The site on the bacterial phosphoribosylformylglycinamidine synthase subunit PurQ posed a problem of mixed chemistry: aromatic rings and leucines lay among asparagines, aspartates and an arginine, so a binder had to cover nonpolar surface while accommodating polar and charged groups. Substitutions were tried in an 85-residue minibinder, each variant being compared with the best design so far, the working design. Every structure and binding outcome described here was predicted by computation, not measured.

Target sequence: MKAAVIRFPGSNCDFDMYYALQDFGVDADIVTKDQADFDDYDAIFLPGGFAYGDYLRTGAVARFSPAMKAVTQAADAGKLVVGVCNGFQILTEAGLLPGQLMRNAVDGKAPGFINDDVPLQVVNADTPFSSEYGAGATLTIPVAHGEGRYYADAETIANLYANHQVVFTYQENINGSVDNIAGITNKAGNVFGMMPHPERAVDELLGNTDGRAFFKGIVANILAKVK

Starting binder sequence: MIRIIVKLKTSEGEKEFVMEFPEEDLKEVFDEKKEELLKQIKDKQLRAIVDEELRYLVGAPPDQTFNRRVKVDGKEAIVEIKRYD

Structure prediction before any mutation:
């Protein structure tokens, strides 16, 4: 199986995603914003983060890149598309996921940049991104963001639940996200975005492996498609 | 001038590591300064954790304090990193 990891300018989590995929035996390539198509890939990953405070400018420009046109085509073809942190923001800006990510704000106050391990709840366990956790499971996944507040209007939120698109929620409202939403899919279930970083919870050396089940579920989904 | 202070609070006590460089040099010298700091950390697990936290700290707004509670060989440890601009 083969995956692409898109390196946008200023990205600093692309290697973390790349090494996580390799640990699960995935043949991964790091590609640039100029990637023309993803025909040879089973899954496309948009990793988070970027160095030296260039976050907002890089994310806004990324949605217009050739790679994002190709991602849209791959998503329409039913390939798995996964956006983490900055990658989730890019997917909402590109219209591949509903809603938007805004500056952190809890009860009208700005908690600022959050870097912590946070507990999540599985809401829908019947997705490639959650199937290895089990219904009702909890997991602790690192976050590192200043603009992680998921927002959508009431109609969009209602549709997310009606279509079982909410996959993970925060157990505590750390960033002001509507309904504590931490991770969602598109209606088709093949495009996924989350603000927490499962790629940072794979290596035992770092002391947290709760992200391993996330990657196991994705691999199992791709292998099942061969049948 | 950017100053980053790493404090490791373990069962063996507290150790402190420092890196400094001009803020205009951040993009050019951060990785080298990080590697110099990491060489001073003997424990492989703590070194990996500090490496990861420093990569995220450089992308965060200035004047942040990061605190991570971790287990190193089954024992509690705290990694505290402060950035001053």
């Amino acid at each position: 199986m083969k995956a692409a990891v898109i390196r946008f300018p200023g990205s600093n989590c692309d290697f973390d995603m790349y090494y996580a995929l390799q640990d699960f035996g995935v043949d991964a390539d790091i590609v640039t914003k100029d990637q023309a198509d993803f025909d040879d890939y089973d899954a496309i990953f948009l990793p988070g983060g970027f160095a030296y405070g260039d976050y907002l400018r890089t994310g806004a420009v990324a949605r217009f890149s050739p790679a994002m046109k190709a991602v849209t085509q791959a998503a329409d073809a039913g390939k798995l598309v996964v956006g983490v942190c900055n990658g989730f923001q890019i997917l909402t800006e590109a219209g591949l996921l509903p809603g938007q990510l805004m500056r952190n704000a809890v009860d009208g106050k700005a908690p600022g940049f959050i870097n912590d391990d946070v507990p999540l709840q599985v809401v829908n366990a019947d997705t490639p991104f959650s199937s290895e956790y089990g219904a009702g499971a909890t997991l602790t996944i690192p976050v590192a963001h200043g603009e992680g507040r998921y927002y959508a209007d009431a109609e969009t939120i209602a549709n997310l639940y009606a279509n079982h698109q909410v996959v993970f929620t925060y157990q505590e409202n750390i960033n002001g996200s509507v309904d504590n939403i931490a991770g969602i899919t598109n209606k088709a279930g093949n495009v996924f975005g989350m603000m927490p970083h499962p790629e940072r919870a794979v290596d035992e050396l770092l002391g947290n492996t709760d992200g391993r089940a996330f990657f196991k579920g994705i691999v199992a989904n791709i292998l099942a498609k061969v049948k | 001038m950017i100053r980053i202070i790493v404090k490791l609070k373990t069962s063996e006590g507290e150790k402190e590591f420092v890196m400094e460089f001009p803020e205009e040099d951040l993009k050019e010298v951060f990785d080298e300064k990080k590697e110099e700091l990491l060489k001073q950390i003997k424990d492989k697990q703590l070194r990996a954790i500090v490496d990861e936290e420093l990569r995220y700290l450089v992308g965060a707004p200035p004047d942040q304090t990061f605190n991570r509670r971790v287990k190193v060989d089954g024992k509690e440890a705290i990694v505290e990193i402060k950035r001053y601009d």

The first variant combined A60S and F66G. The binder's loop residue Ala60 had rested on target Phe113, and Phe66, in its third strand, on target Phe113 and Asn115. The variant ranked far worse and could not be placed reliably on the target. Losing the large ring was a plausible cause, although the two substitutions were not separated.

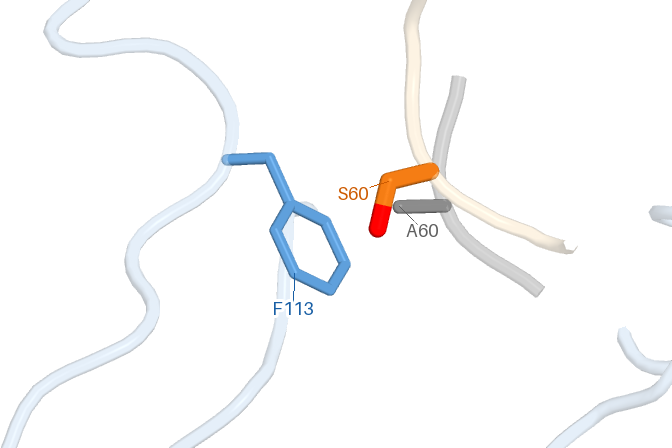
A60S beside target Phe113, with the old side chain in gray, the new one in orange and the target in blue. These views use one predicted model apiece and draw its polar contacts as dashes; the text goes by what most predictions agree on, which may be fewer bonds.

Y56I and G59V altered the binder's second helix, where Tyr56 had contacted target Cys13, Ala144, His197 and Arg200, and Gly59 had only grazed the target loop from Phe50 to Gly53. The pair was predicted to improve binding and gave the new working design. Ile56 lay against target Phe113, Asn115 and Arg200, while Val59 met target Asn12 and Ala51 and formed a backbone-to-backbone hydrogen bond with Tyr52. That tyrosine also exchanged binder Leu26 for Pro61 as a partner. Valine may have filled space that glycine left empty, though either substitution could have supplied the gain.

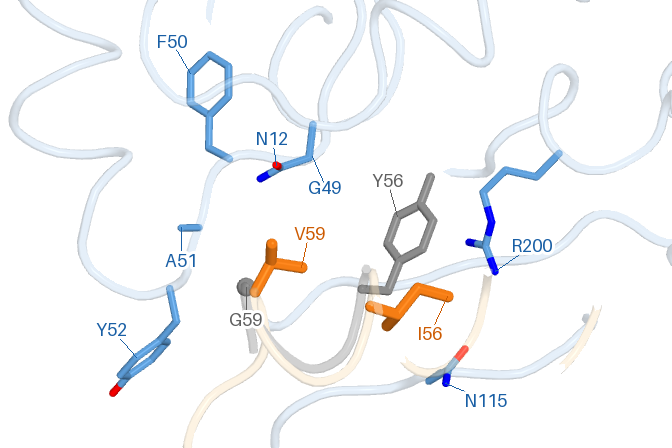
Y56I and G59V with target Asn12, Ala51, Tyr52, Asn115 and Arg200.

V59H, P61L and F66S together replaced that valine, the loop proline touching target Tyr52 and Phe113, and the ring touching target Phe113 and Asn115. This variant was expected to be a weaker binder. His59 retained only target Asn12, Leu61 had no stable partner, and Ser66 hydrogen-bonded to target Asn115 but left Phe113. New polar contacts, including a salt bridge from binder Arg69 to target Asp116, apparently did not make up for uncovering the aromatic rings.

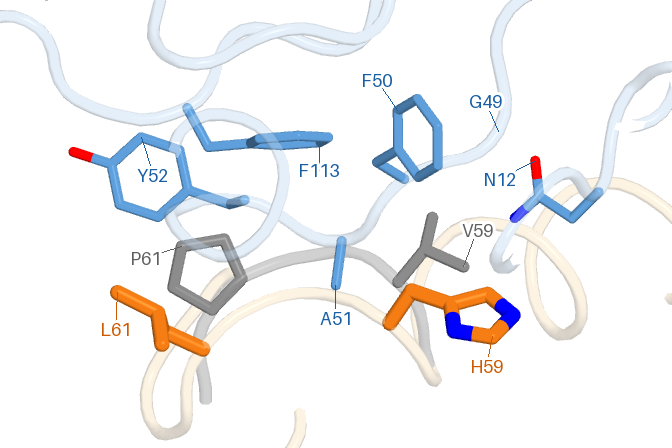
V59H and P61L with target Asn12, Ala51, Tyr52 and Phe113.

A60Y alone enlarged the small side chain resting on target Phe113. The result was a predicted loss. Tyr60 kept that contact and hydrogen-bonded to target Asn115, and binder Val58 and Val59 gained contacts, but binder Ile56 lost target Phe113, Asn115 and Arg200. The bulky ring probably took surface away from the isoleucine.

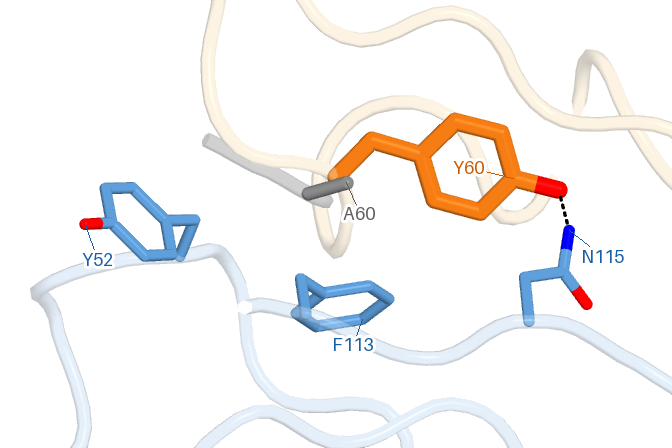
A60Y with target Tyr52, Phe113 and Asn115.

E52R reversed the charge of a helix residue that had formed a salt bridge with target Arg200, while A60G removed the methyl group on target Phe113. The combination ranked worse. Arg52 hydrogen-bonded to the backbone of target Arg200 and touched Leu206, but Gly60 made only marginal contact, and binder Ile49 and Ile56 both lost packing. Charge repulsion or a looser loop could have been responsible.

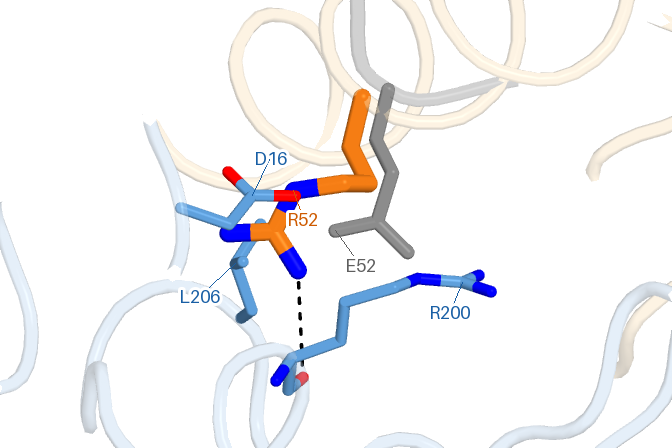
E52R with target Asp16, Arg200 and Leu206.

P61I changed only the proline lying against target Tyr52 and Phe113. It was predicted to impair binding. Ile61 found no lasting contact, binder Val59 lost its backbone hydrogen bond, and binder Ile56 withdrew from target Asn115 and Arg200. Since isoleucine is also nonpolar, proline's ring shape and its restraint on the backbone probably mattered more than hydrophobicity alone.

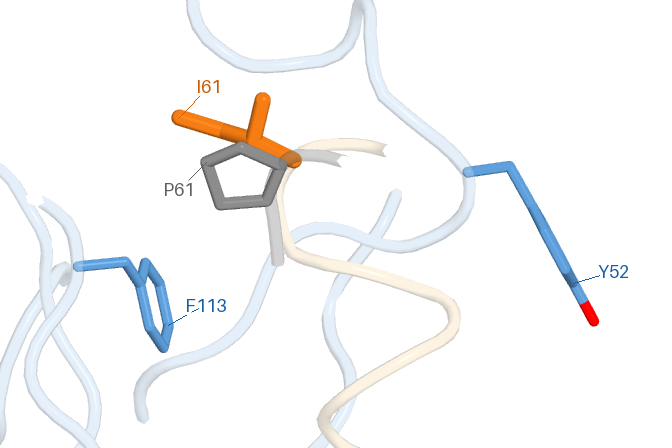
P61I with target Tyr52 and Phe113.

V59A shortened the side chain contacting target Asn12 and Ala51, and R68G removed a third-strand arginine that had paired with target Asp117 while lying near Arg200. A large predicted loss followed, with no dependable binding arrangement to inspect. Reduced packing, the missing salt bridge or a strand destabilized by glycine may each have contributed.

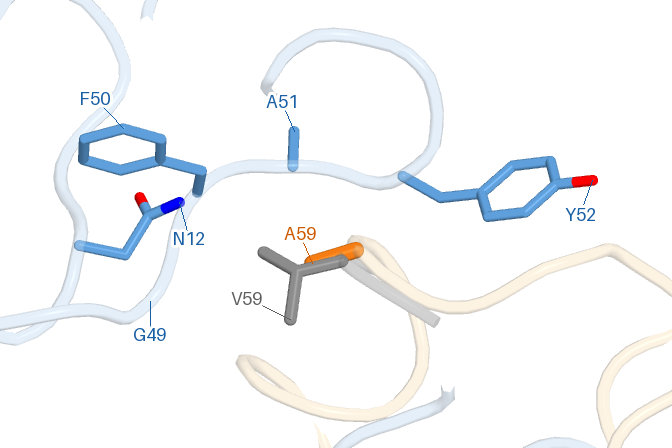
V59A, laid onto the earlier design's pose, with target Asn12, Ala51 and Tyr52.

In the K44Y and P61E variant, the replaced helix lysine had only brushed target Leu205, whereas the proline had contacted target Tyr52 and Phe113. The variant ranked worse. Tyr44 made no consistent contact, and Glu61 kept target Phe113 and formed a salt bridge with Arg103 but lost Tyr52. The new charge pair seemed a poor exchange for proline's fit.

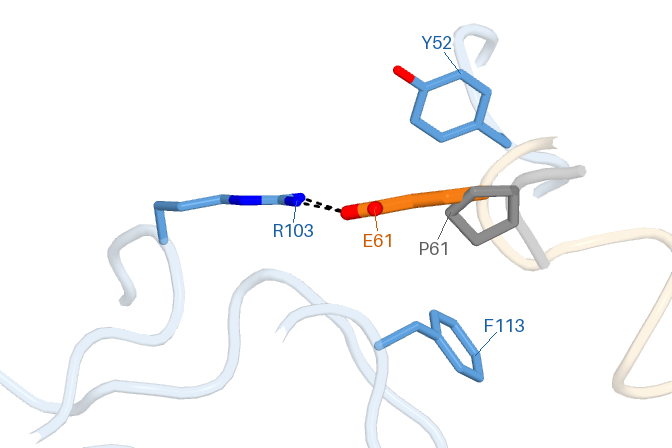
P61E with target Tyr52, Arg103 and Phe113.

E53Q neutralized a helix glutamate that had hydrogen-bonded to target Asn115. This variant was expected to be a stronger binder and became the working design. Gln53 preserved the hydrogen bond, while binder Ile56 lost contact with target Asn115 and Arg200, so the contacts did not explain the gain. One possibility is that a neutral amide cost less to remove from water than a carboxylate.

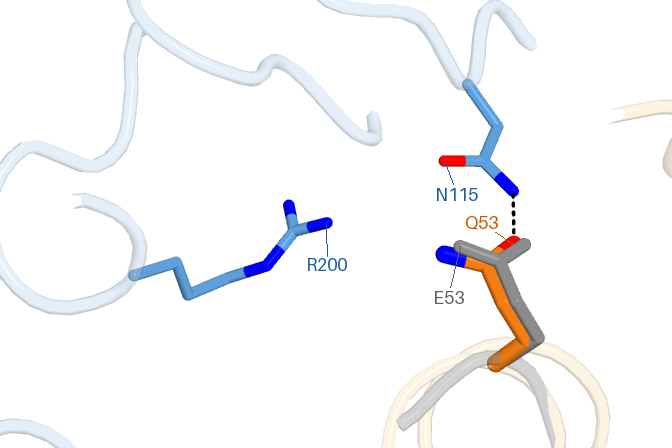
E53Q with target Asn115 and Arg200.

R55K and P62V replaced a helix arginine paired with target Asp16 and a loop proline resting on target Tyr52. Together they were predicted to impair binding. Lys55 maintained the salt bridge, but Val62 had no steady partner and binder Val59 lost target Asn12. Disturbed loop packing was a likely reason, although a cost from lysine could not be excluded.

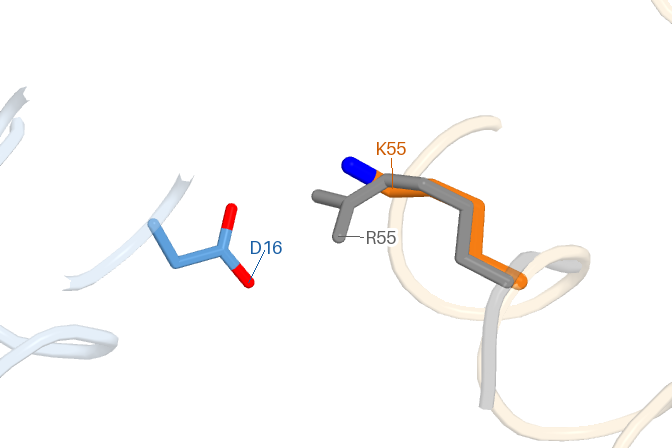
R55K with target Asp16.

Q64W placed a large ring at a loop position that had scarcely reached target Phe113. It ranked worse. Trp64 packed against target Phe113 and Asn115, and binder Ile56 and Val58 gained contacts, but binder Val59 lost target Asn12 and Ala51, and binder Ile49 lost target Leu206. Accommodating tryptophan appeared to shift the binder at the expense of packing elsewhere.

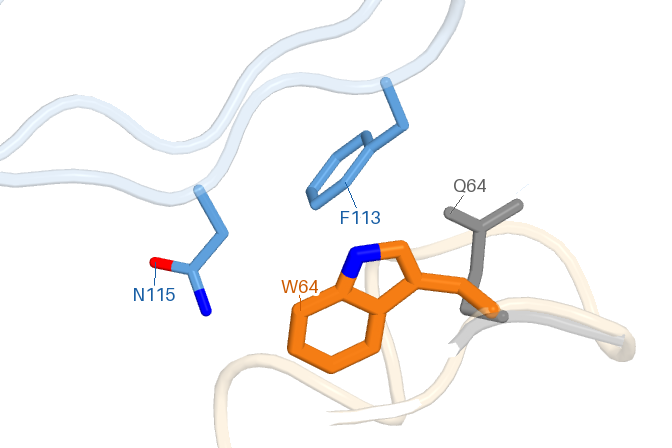
Q64W with target Phe113 and Asn115.

E52L, D63N and R68K were introduced together. Binder Glu52 had paired with target Arg200 and touched Leu206, while binder Asp63 had no regular partner. Binder Arg68 had engaged target Asn115, Asp116 and Asp117, close to the like charge of Arg200. The outcome was a predicted gain, and all three substitutions entered the working design. Leu52 packed against target Arg200 and Leu206, Asn63 remained free, Lys68 only skimmed the aspartates, and binder Ile56 recovered target Asn115 and Arg200. Nonpolar packing and reduced repulsion may have outweighed the lost salt bridges, but no single substitution could be credited.

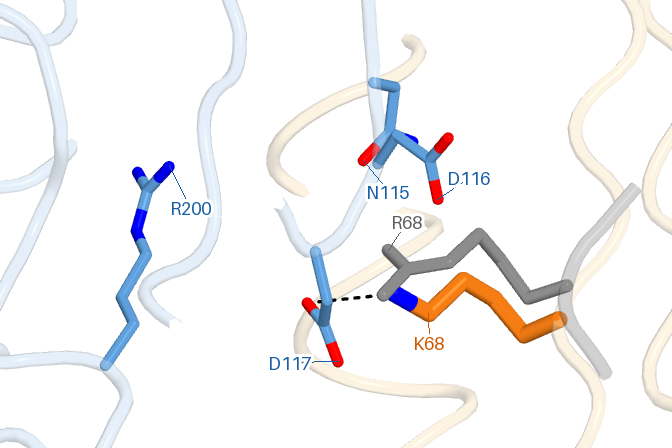
R68K with target Asn115, Asp116, Asp117 and Arg200.

P61I, F66M and K68T replaced the proline on target Tyr52 and Phe113, the phenylalanine on target Phe113 and Asn115, and the lysine near target Asp116 and Asp117. This variant was expected to be a much weaker binder. Ile61 and Thr68 held no stable contacts, and Met66 only grazed target Asn115. The loss exceeded that seen earlier for P61I alone, perhaps because both rings were now withdrawn from target Phe113.

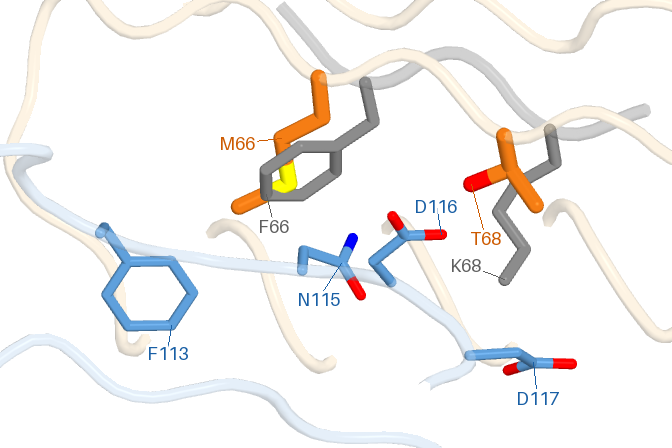
F66M and K68T with target Phe113, Asn115, Asp116 and Asp117.

R3K changed a residue in the binder's first strand that had no persistent contact with the target. The ranking was essentially unchanged, and the substitution was not retained. Lys3 likewise found no partner, consistent with a conservative exchange outside the interface.

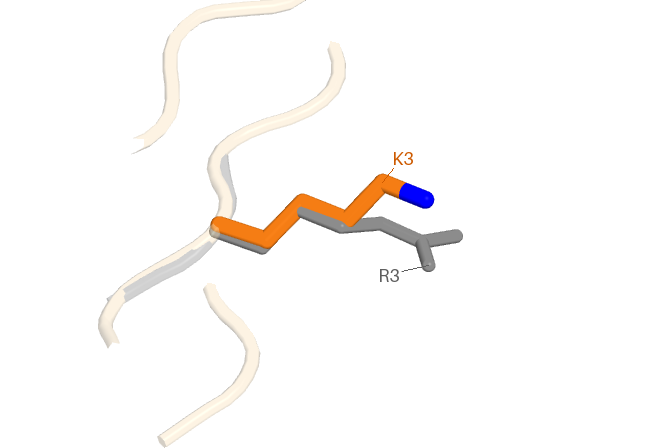
R3K, with no target residue close enough to be drawn.

Q53S and R55K altered the helix residues that had hydrogen-bonded to target Asn115 and paired with target Asp16, respectively. The variant ranked worse. Lys55 again kept the salt bridge, whereas Ser53 lost the hydrogen bond. Serine was probably too short to reach, though lysine may also have been an imperfect replacement for arginine.

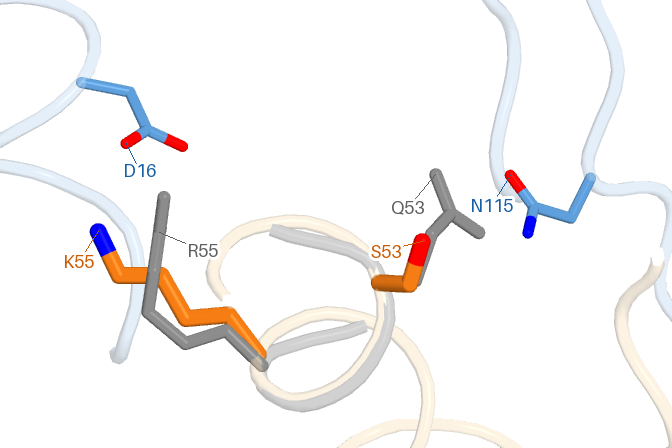
R55K and Q53S with target Asp16 and Asn115.

The best design overall carried E52L, E53Q, Y56I, G59V, D63N and R68K. It ranked far better than the starting binder, and its interface was predicted with confidence.

Final binder sequence: MIRIIVKLKTSEGEKEFVMEFPEEDLKEVFDEKKEELLKQIKDKQLRAIVDLQLRILVVAPPNQTFNKRVKVDGKEAIVEIKRYD

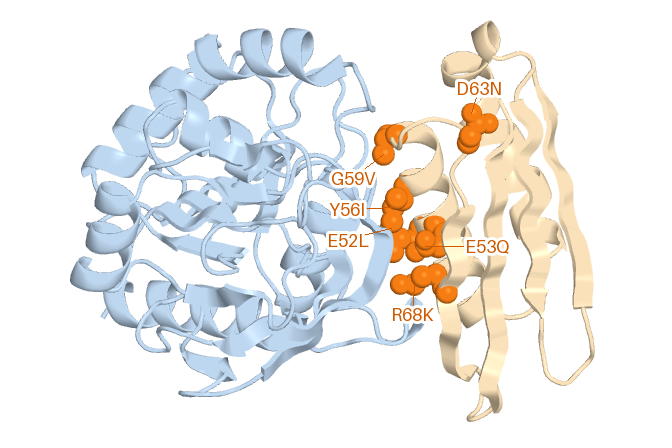
The final complex, with the target in pale blue, the binder in pale orange and the side chains that differ from the start as orange spheres.

Overall, the predictions favored a binder whose second helix presented mostly aliphatic surface. Its Lys44, Gln45 and Ala48 covered target Leu205, its Ile49 and Leu52 covered target Leu206, and its Ile56 lay among target Phe113, Asn115, Ala144 and Arg200. A compact, branched valine at binder position 59 met target Asn12 and Ala51 while bonding to the Tyr52 backbone. The favored polar groups were a neutral amide at position 53 for target Asn115 and a positive side chain, here arginine, at 55 for target Asp16. Beyond the helix, a small Ala60, rigid Pro61 and Pro62, and aromatic Phe66 together covered the target's Tyr52 and Phe113, although of these four only positions 60 and 61 were tested singly.

The predictions argued against bulky rings at binder positions 60 and 64 and against replacing Pro61. Less directly, they disfavored removing Val59 or Phe66, shortening Gln53, or placing a positive charge beside target Arg200. Added hydrogen bonds and salt bridges brought no predicted benefit when they came at the expense of existing packing.